Client: The target is a DUF2188 domain-containing protein from Gammaproteobacteria: MSPASTSPSLTPGEARTECVGYLALIWVGTRLPLKVLTSAAGHYIGTIDNEGPVSRESIEYFPSDEAATHALATGAWTQRLHP

The starting minibinder is: SEERFELFRKFMKLHVRLMALVEDEEFDREKLEKFRELMREMVEVVREIRRVAGDSEEFYERAKSIFEELAELFRKR

Computed backbone of the complex, before any changes:
């Protein structure tokens, strides 16, 4: 039983290849591009819309924007599988 | 239904903001008040998710579990 059964879905690997947020797609039903975002806990890879952050996609918080940007570009980050 | 996805969008946006506040090592009154405000919004969203998705839906069960975890984490601060 999947909450995203009525929407397009991708595997975590396919979402990463297309540079879209896996959790945002599965749980919100929206294809949003992966981006480096900032929070009080650090930088992370996530998704955002015109009203603000939607999902945190990486397990990691990165110590700088540059570290997160490099991780996103190289794939050196771990996909969260649950919100 | 599309209503379900809009509620999930609200829930996930609130969760991201709430976790950022919980994980912030510096605690002050402004952050406490913001956390309480967002938790009140979260209560309403979880209630609506229950109405739309029903009690046994995997998404509702996860949303409820996350809400309870947030409340417990906040209580520890």

Consultant: All the structures and binding outcomes we discuss are computed predictions, not measurements.

Client: The first trial is F8K, in the binder's first helix, where Phe8 rests against the target's Trp27. What happens?

Consultant: Predicted affinity increases greatly, and this becomes the parent sequence, the base for further mutations. Lys8 lies against target Val28, binder Phe5 trades target Gly29 for Thr30, and binder Lys13 gains a hydrogen bond to the backbone of target Pro53. Replacing a bulky ring with a flexible chain may let the helix settle better.

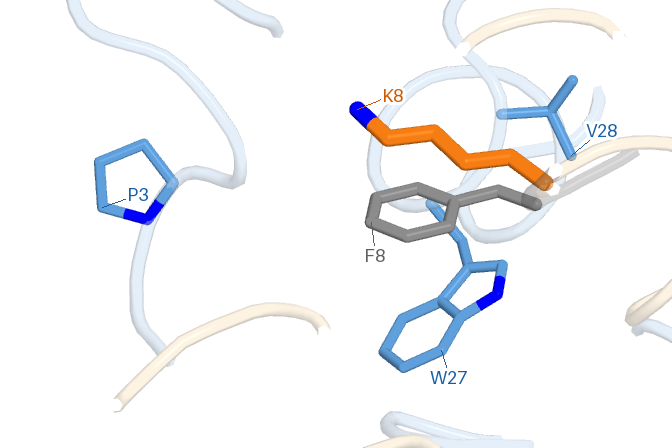
F8K with target Trp27 and Val28, showing the old side chain in gray, the new one in orange and target residues in blue. Here and below, any dashes link polar atoms that lie close in one sampled model; the text follows the consensus of the predictions, so the two can differ.

Client: What about E23V? Glu23, also in helix 1, forms a salt bridge with target Arg56 and a hydrogen bond with target Tyr61.

Consultant: Predicted affinity decreases sharply, and no reliable bound arrangement emerges. Valine's side chain can make neither interaction, which is the likely cause.

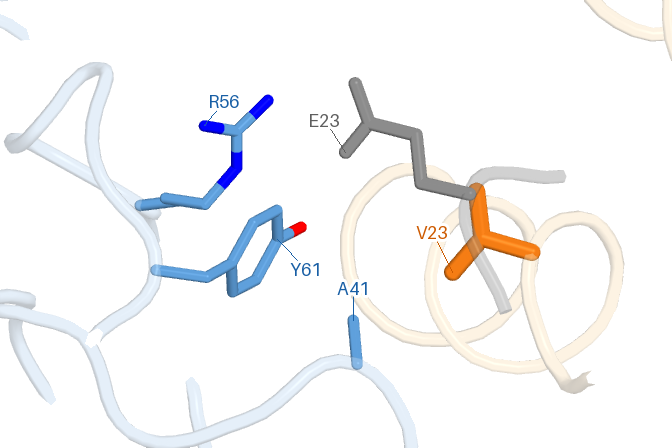
E23V with target Arg56 and Tyr61.

Client: In helix 3, Arg62 leans on the target's Trp27 and hydrogen-bonds to its His82. How does R62I fare?

Consultant: There is a large decrease in predicted affinity, and the binder's placement becomes uncertain. Isoleucine cannot supply that hydrogen bond and probably lacks the necessary reach.

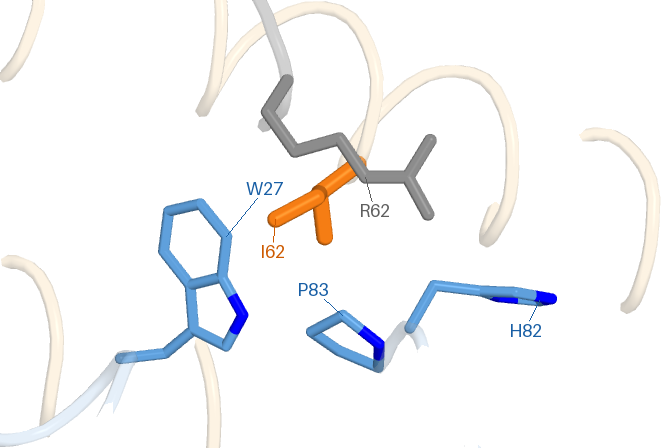
R62I with target Trp27, His82 and Pro83.

Client: Next come K13L and E58N. Lys13 pairs with target Asp49, bonds to the backbone of Gly52 and Pro53, and touches Val54. Binder Glu58, in helix 3, has no consistent contact.

Consultant: Predicted affinity decreases steeply, leaving no dependable model of the complex. I suspect the loss of lysine's polar contacts, though the mutations aren't separated.

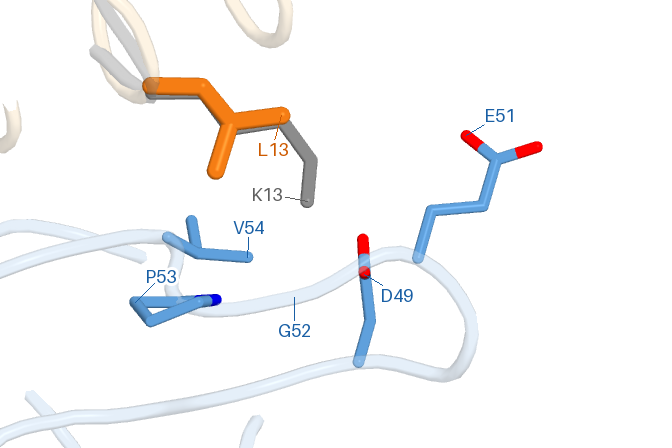
K13L overlaid on the parent's pose, near target Asp49, Gly52 and Pro53.

Client: And R9Y with K13P? Both replace helix 1 residues that pair with target Asp49, and Arg9 also reaches target Glu51.

Consultant: Together they cause a large decrease in predicted affinity, with no trustworthy pose. Two positive charges disappear opposite an acidic loop, and proline tends to disrupt helices, so either effect could contribute.

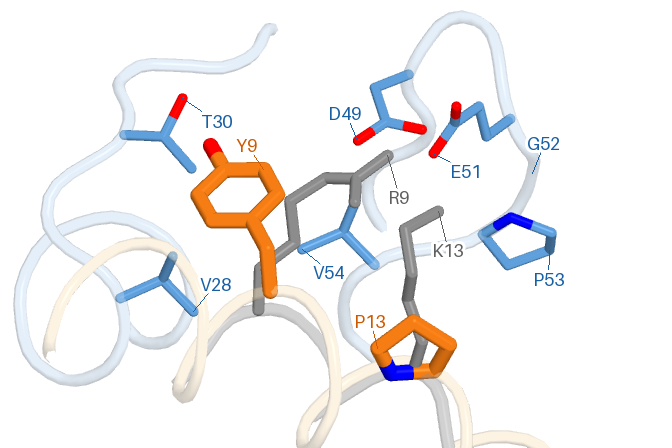
R9Y and K13P overlaid on the parent's pose, near target Asp49, Glu51 and Val54.

Client: How about K8R with K13R? Lys8 touches target Val28, while Lys13 holds that loop.

Consultant: Predicted affinity decreases. Arg8 bonds to the backbone of target Trp27. Arg13 pairs with target Asp49 and Glu51 but lacks lysine's backbone bonds, and binder Arg9 loses its bridge to Glu51. Keeping the charges is apparently insufficient, although either mutation could be responsible.

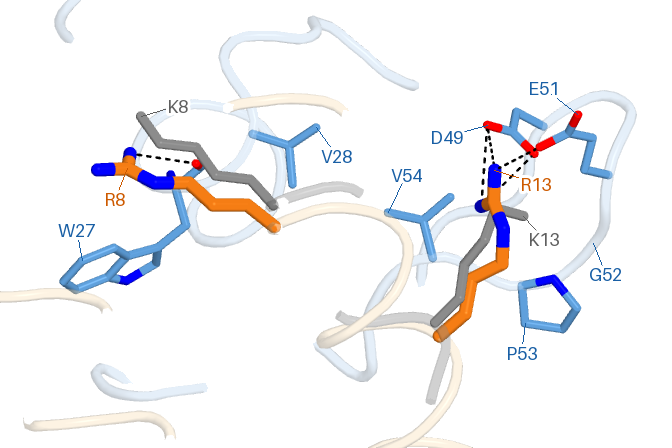
K8R and K13R with target Trp27, Asp49 and Glu51.

Client: Then R9L with R47K? Arg9 bridges to the target's Asp49 and Glu51, while Arg47, in helix 2, has no regular partner on the target.

Consultant: Predicted affinity decreases greatly, and the binder cannot be placed reliably. Leucine's inability to form salt bridges seems the likelier explanation, since R47K is a conservative change.

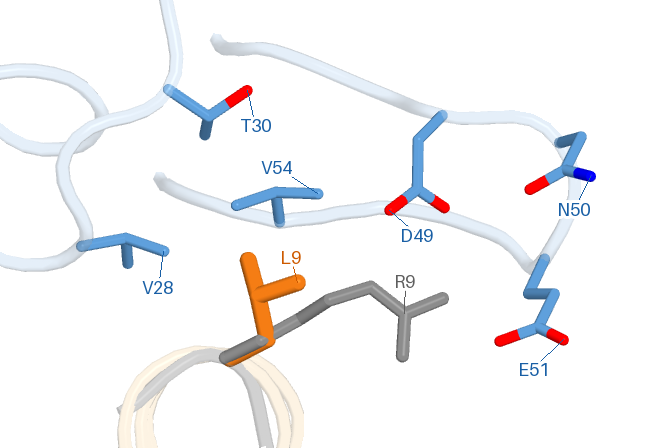
R9L overlaid on the parent's pose, near target Asp49 and Glu51.

Client: What do M19Q and E23D do? In helix 1, Met19 grazes target Tyr61, and Glu23 engages both that residue and target Arg56.

Consultant: They increase predicted affinity, and both join F8K in the parent sequence. Asp23 keeps glutamate's interactions, while Gln19 brushes target Arg56, Tyr61, Arg80 and Pro83. A shorter acid may fit better, or glutamine may suit these largely polar neighbors, but neither can be credited alone.

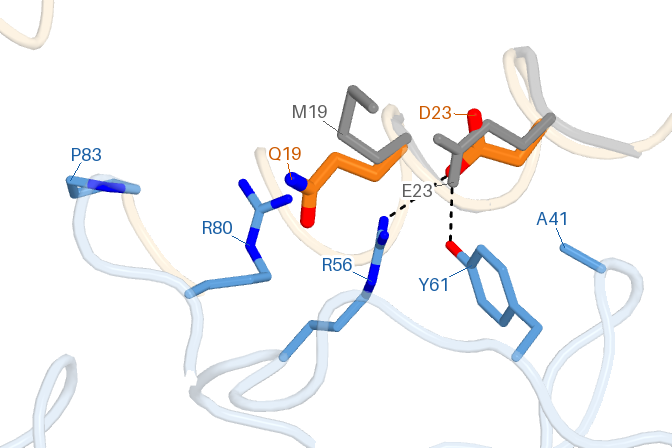
M19Q and E23D with target Arg56, Tyr61, Arg80 and Pro83.

Client: Consider A20L with F59P. Ala20, in helix 1, skims target Ser39, Ala41 and Tyr61. Phe59, in helix 3, sits against target Trp27.

Consultant: The result is a steep decrease in predicted affinity. Leu20 nestles against target Ser39, Tyr44 and Tyr61, but Pro59 makes no lasting contact. Losing the ring and putting proline in a helix may outweigh anything leucine adds.

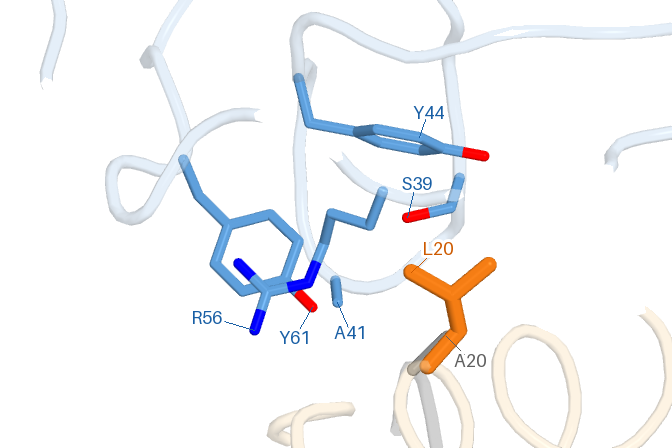
A20L with target Ser39, Tyr44 and Tyr61.

Client: What if R9L comes with V16L? Arg9 pairs with the acidic loop, and Val16, further along helix 1, contacts target Ser55.

Consultant: Predicted affinity decreases sharply, with no credible pose. The missing salt bridges are again a plausible cause, but the larger residue at position 16 may matter too.

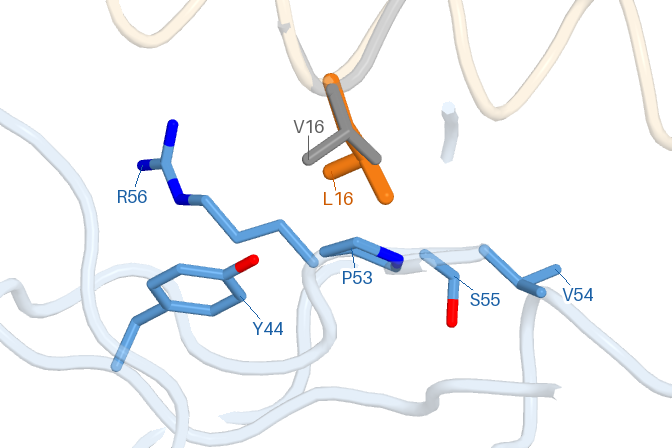
V16L overlaid on the parent's pose, near target Val54 and Ser55.

Client: And V16L alone, at that contact with target Ser55?

Consultant: That is enough to decrease predicted affinity greatly. Leu16 still touches Ser55, but the binder shifts, losing its Lys13 bond to target Gly52 and its Asp24 contact with target Ala40. Leucine seems too large to sit against this strand without displacing the helix.

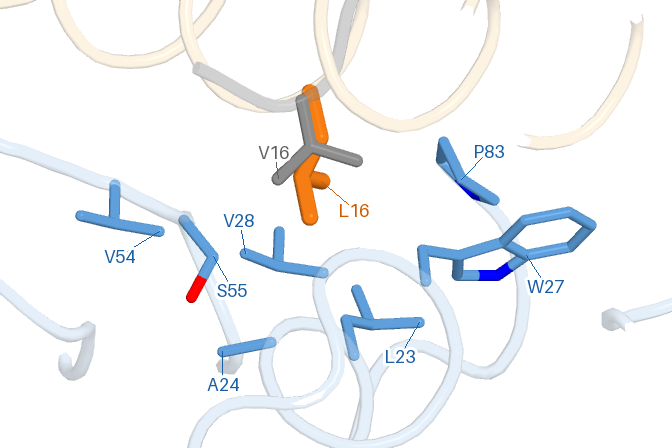
V16L with the parent overlaid on the new pose, near target Val54 and Ser55.

Client: How does F59L do, where the phenylalanine ring meets target Trp27?

Consultant: Predicted affinity decreases. Leu59 keeps the contact, and binder Lys8 and Phe11 now touch that tryptophan too, so the contacts don't explain the drop. An aromatic partner may simply suit it better.

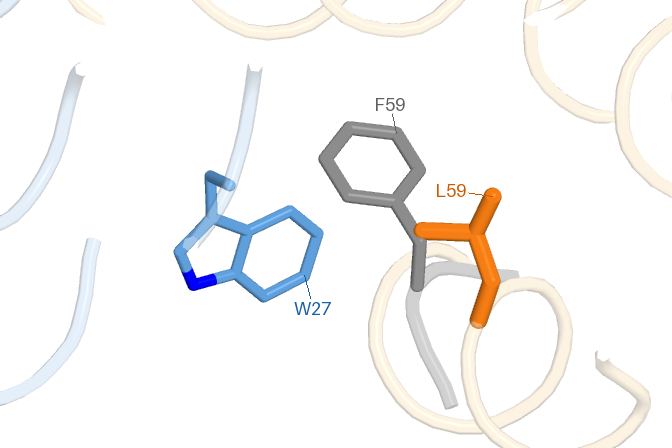
F59L with target Trp27.

Client: What about D23N? Asp23 has the salt bridge to target Arg56 and the hydrogen bond to target Tyr61.

Consultant: A large decrease in predicted affinity follows, and Asn23 has no stable hold on the target. Asparagine is nearly the same size as aspartate, which suggests that the negative charge is what matters.

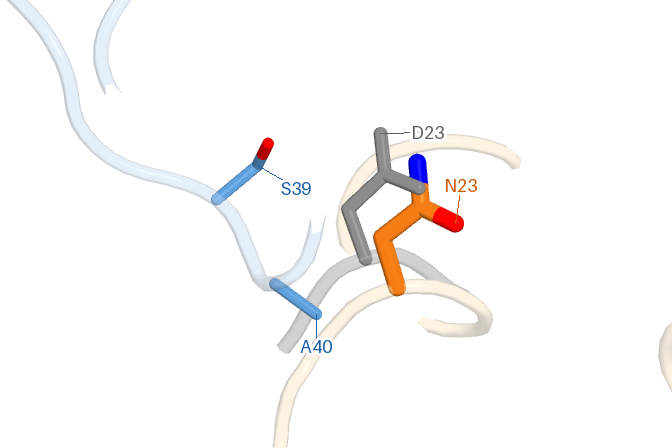
D23N with the parent overlaid on the new pose, near target Ser39 and Ala40.

Client: And R9Y by itself, replacing the arginine that pairs with target Asp49 and Glu51?

Consultant: Predicted affinity decreases greatly. Tyr9 lies against target Val28 and Val54 and hydrogen-bonds to Asp49, while binder Met12 loses target Trp27 and binder Lys13 loses target Gly52. Although Lys13 picks up target Glu51, a neutral ring appears to be a poor substitute for arginine's charge.

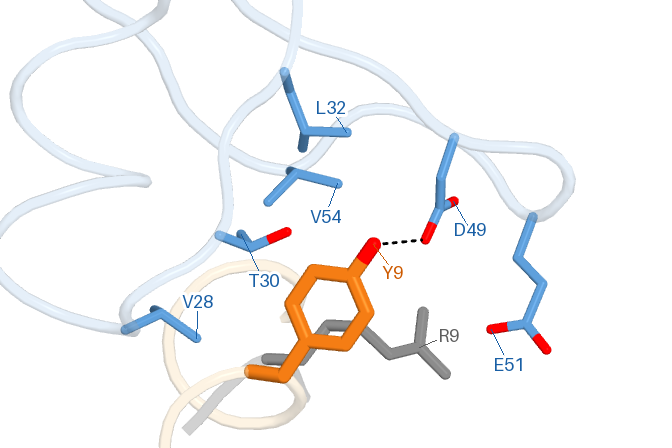
R9Y with target Val28, Asp49, Glu51 and Val54.

Client: In the current parent sequence, Glu58 touches target Trp27. What does E58I do?

Consultant: Predicted affinity is essentially unchanged, so the mutation isn't kept. Ile58 touches the same ring, suggesting that this contact doesn't depend on charge.

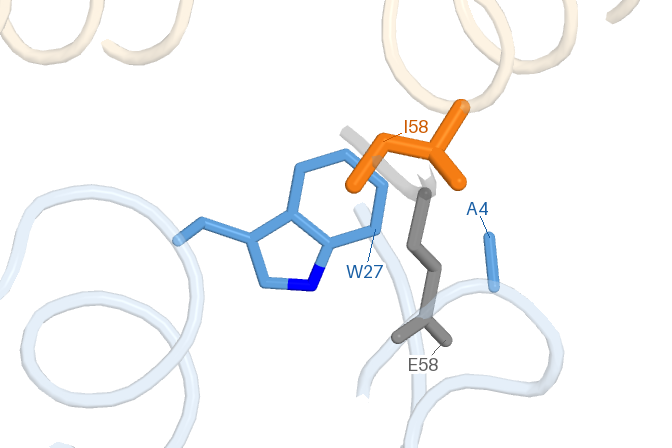
E58I with the parent overlaid on the new pose, near target Ala4 and Trp27.

Client: Suppose R9Y is combined with D23T, changing the partners of both the acidic loop and target Arg56 and Tyr61.

Consultant: Predicted affinity decreases steeply. Tyr9 contacts target Val28, Thr30 and Val54 and bonds to Asp49, while Thr23 finds no steady partner. Both positions lose their salt bridges, so both probably contribute.

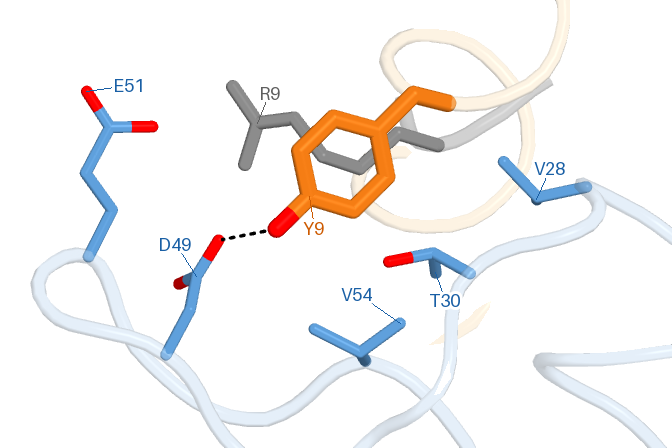
R9Y with target Val28, Thr30, Asp49 and Val54.

Client: What about V16A, at the valine resting on target Ser55?

Consultant: It brings a large decrease in predicted affinity, and the pose becomes uncertain. Alanine probably leaves a gap. Taken with the leucine result, this points to a narrow size preference.

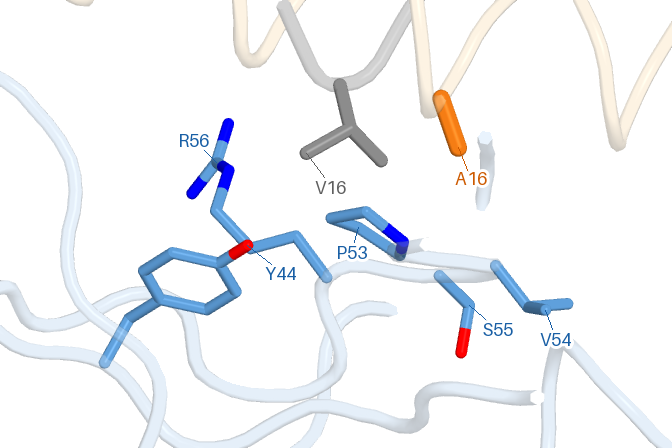
V16A with target Tyr44, Val54 and Ser55.

Client: Which design comes out best overall?

Consultant: The one carrying F8K, M19Q and E23D, with a confidently modelled interface and predicted affinity far above the start: SEERFELKRKFMKLHVRLQALVDDEEFDREKLEKFRELMREMVEVVREIRRVAGDSEEFYERAKSIFEELAELFRKR

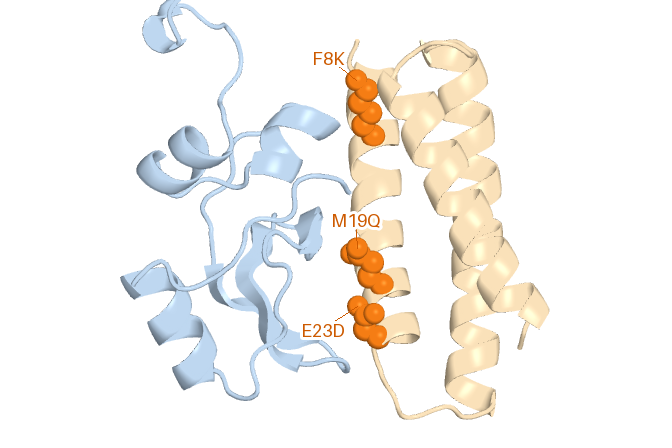
The final complex, with the target in pale blue, the binder in pale orange and side chains that differ from the start as orange spheres.

Client: So what does this target want from a binder?

Consultant: The predictions favor complementary charges along helix 1. Binder Arg9 and Lys13 face the target's Asp49 and Glu51 loop, with lysine also bonding to its backbone. An acid at binder position 23 meets target Arg56 and Tyr61, doing best as aspartate alongside Gln19. Between these sites, position 16 favors valine against target Ser55, and position 8 prefers lysine to phenylalanine.

In helix 3, they favor aromatic Phe59 against target Trp27 and long, polar Arg62 beside target Trp27, His82 and Pro83, while position 58 accepts glutamate or isoleucine. Binder Phe5, Met12, His15, Asp24 and Ile66 also make contact, though their preferences are untested. The predictions argue against neutralizing positions 9, 13 or 23, resizing Val16, and probably placing proline in these helices.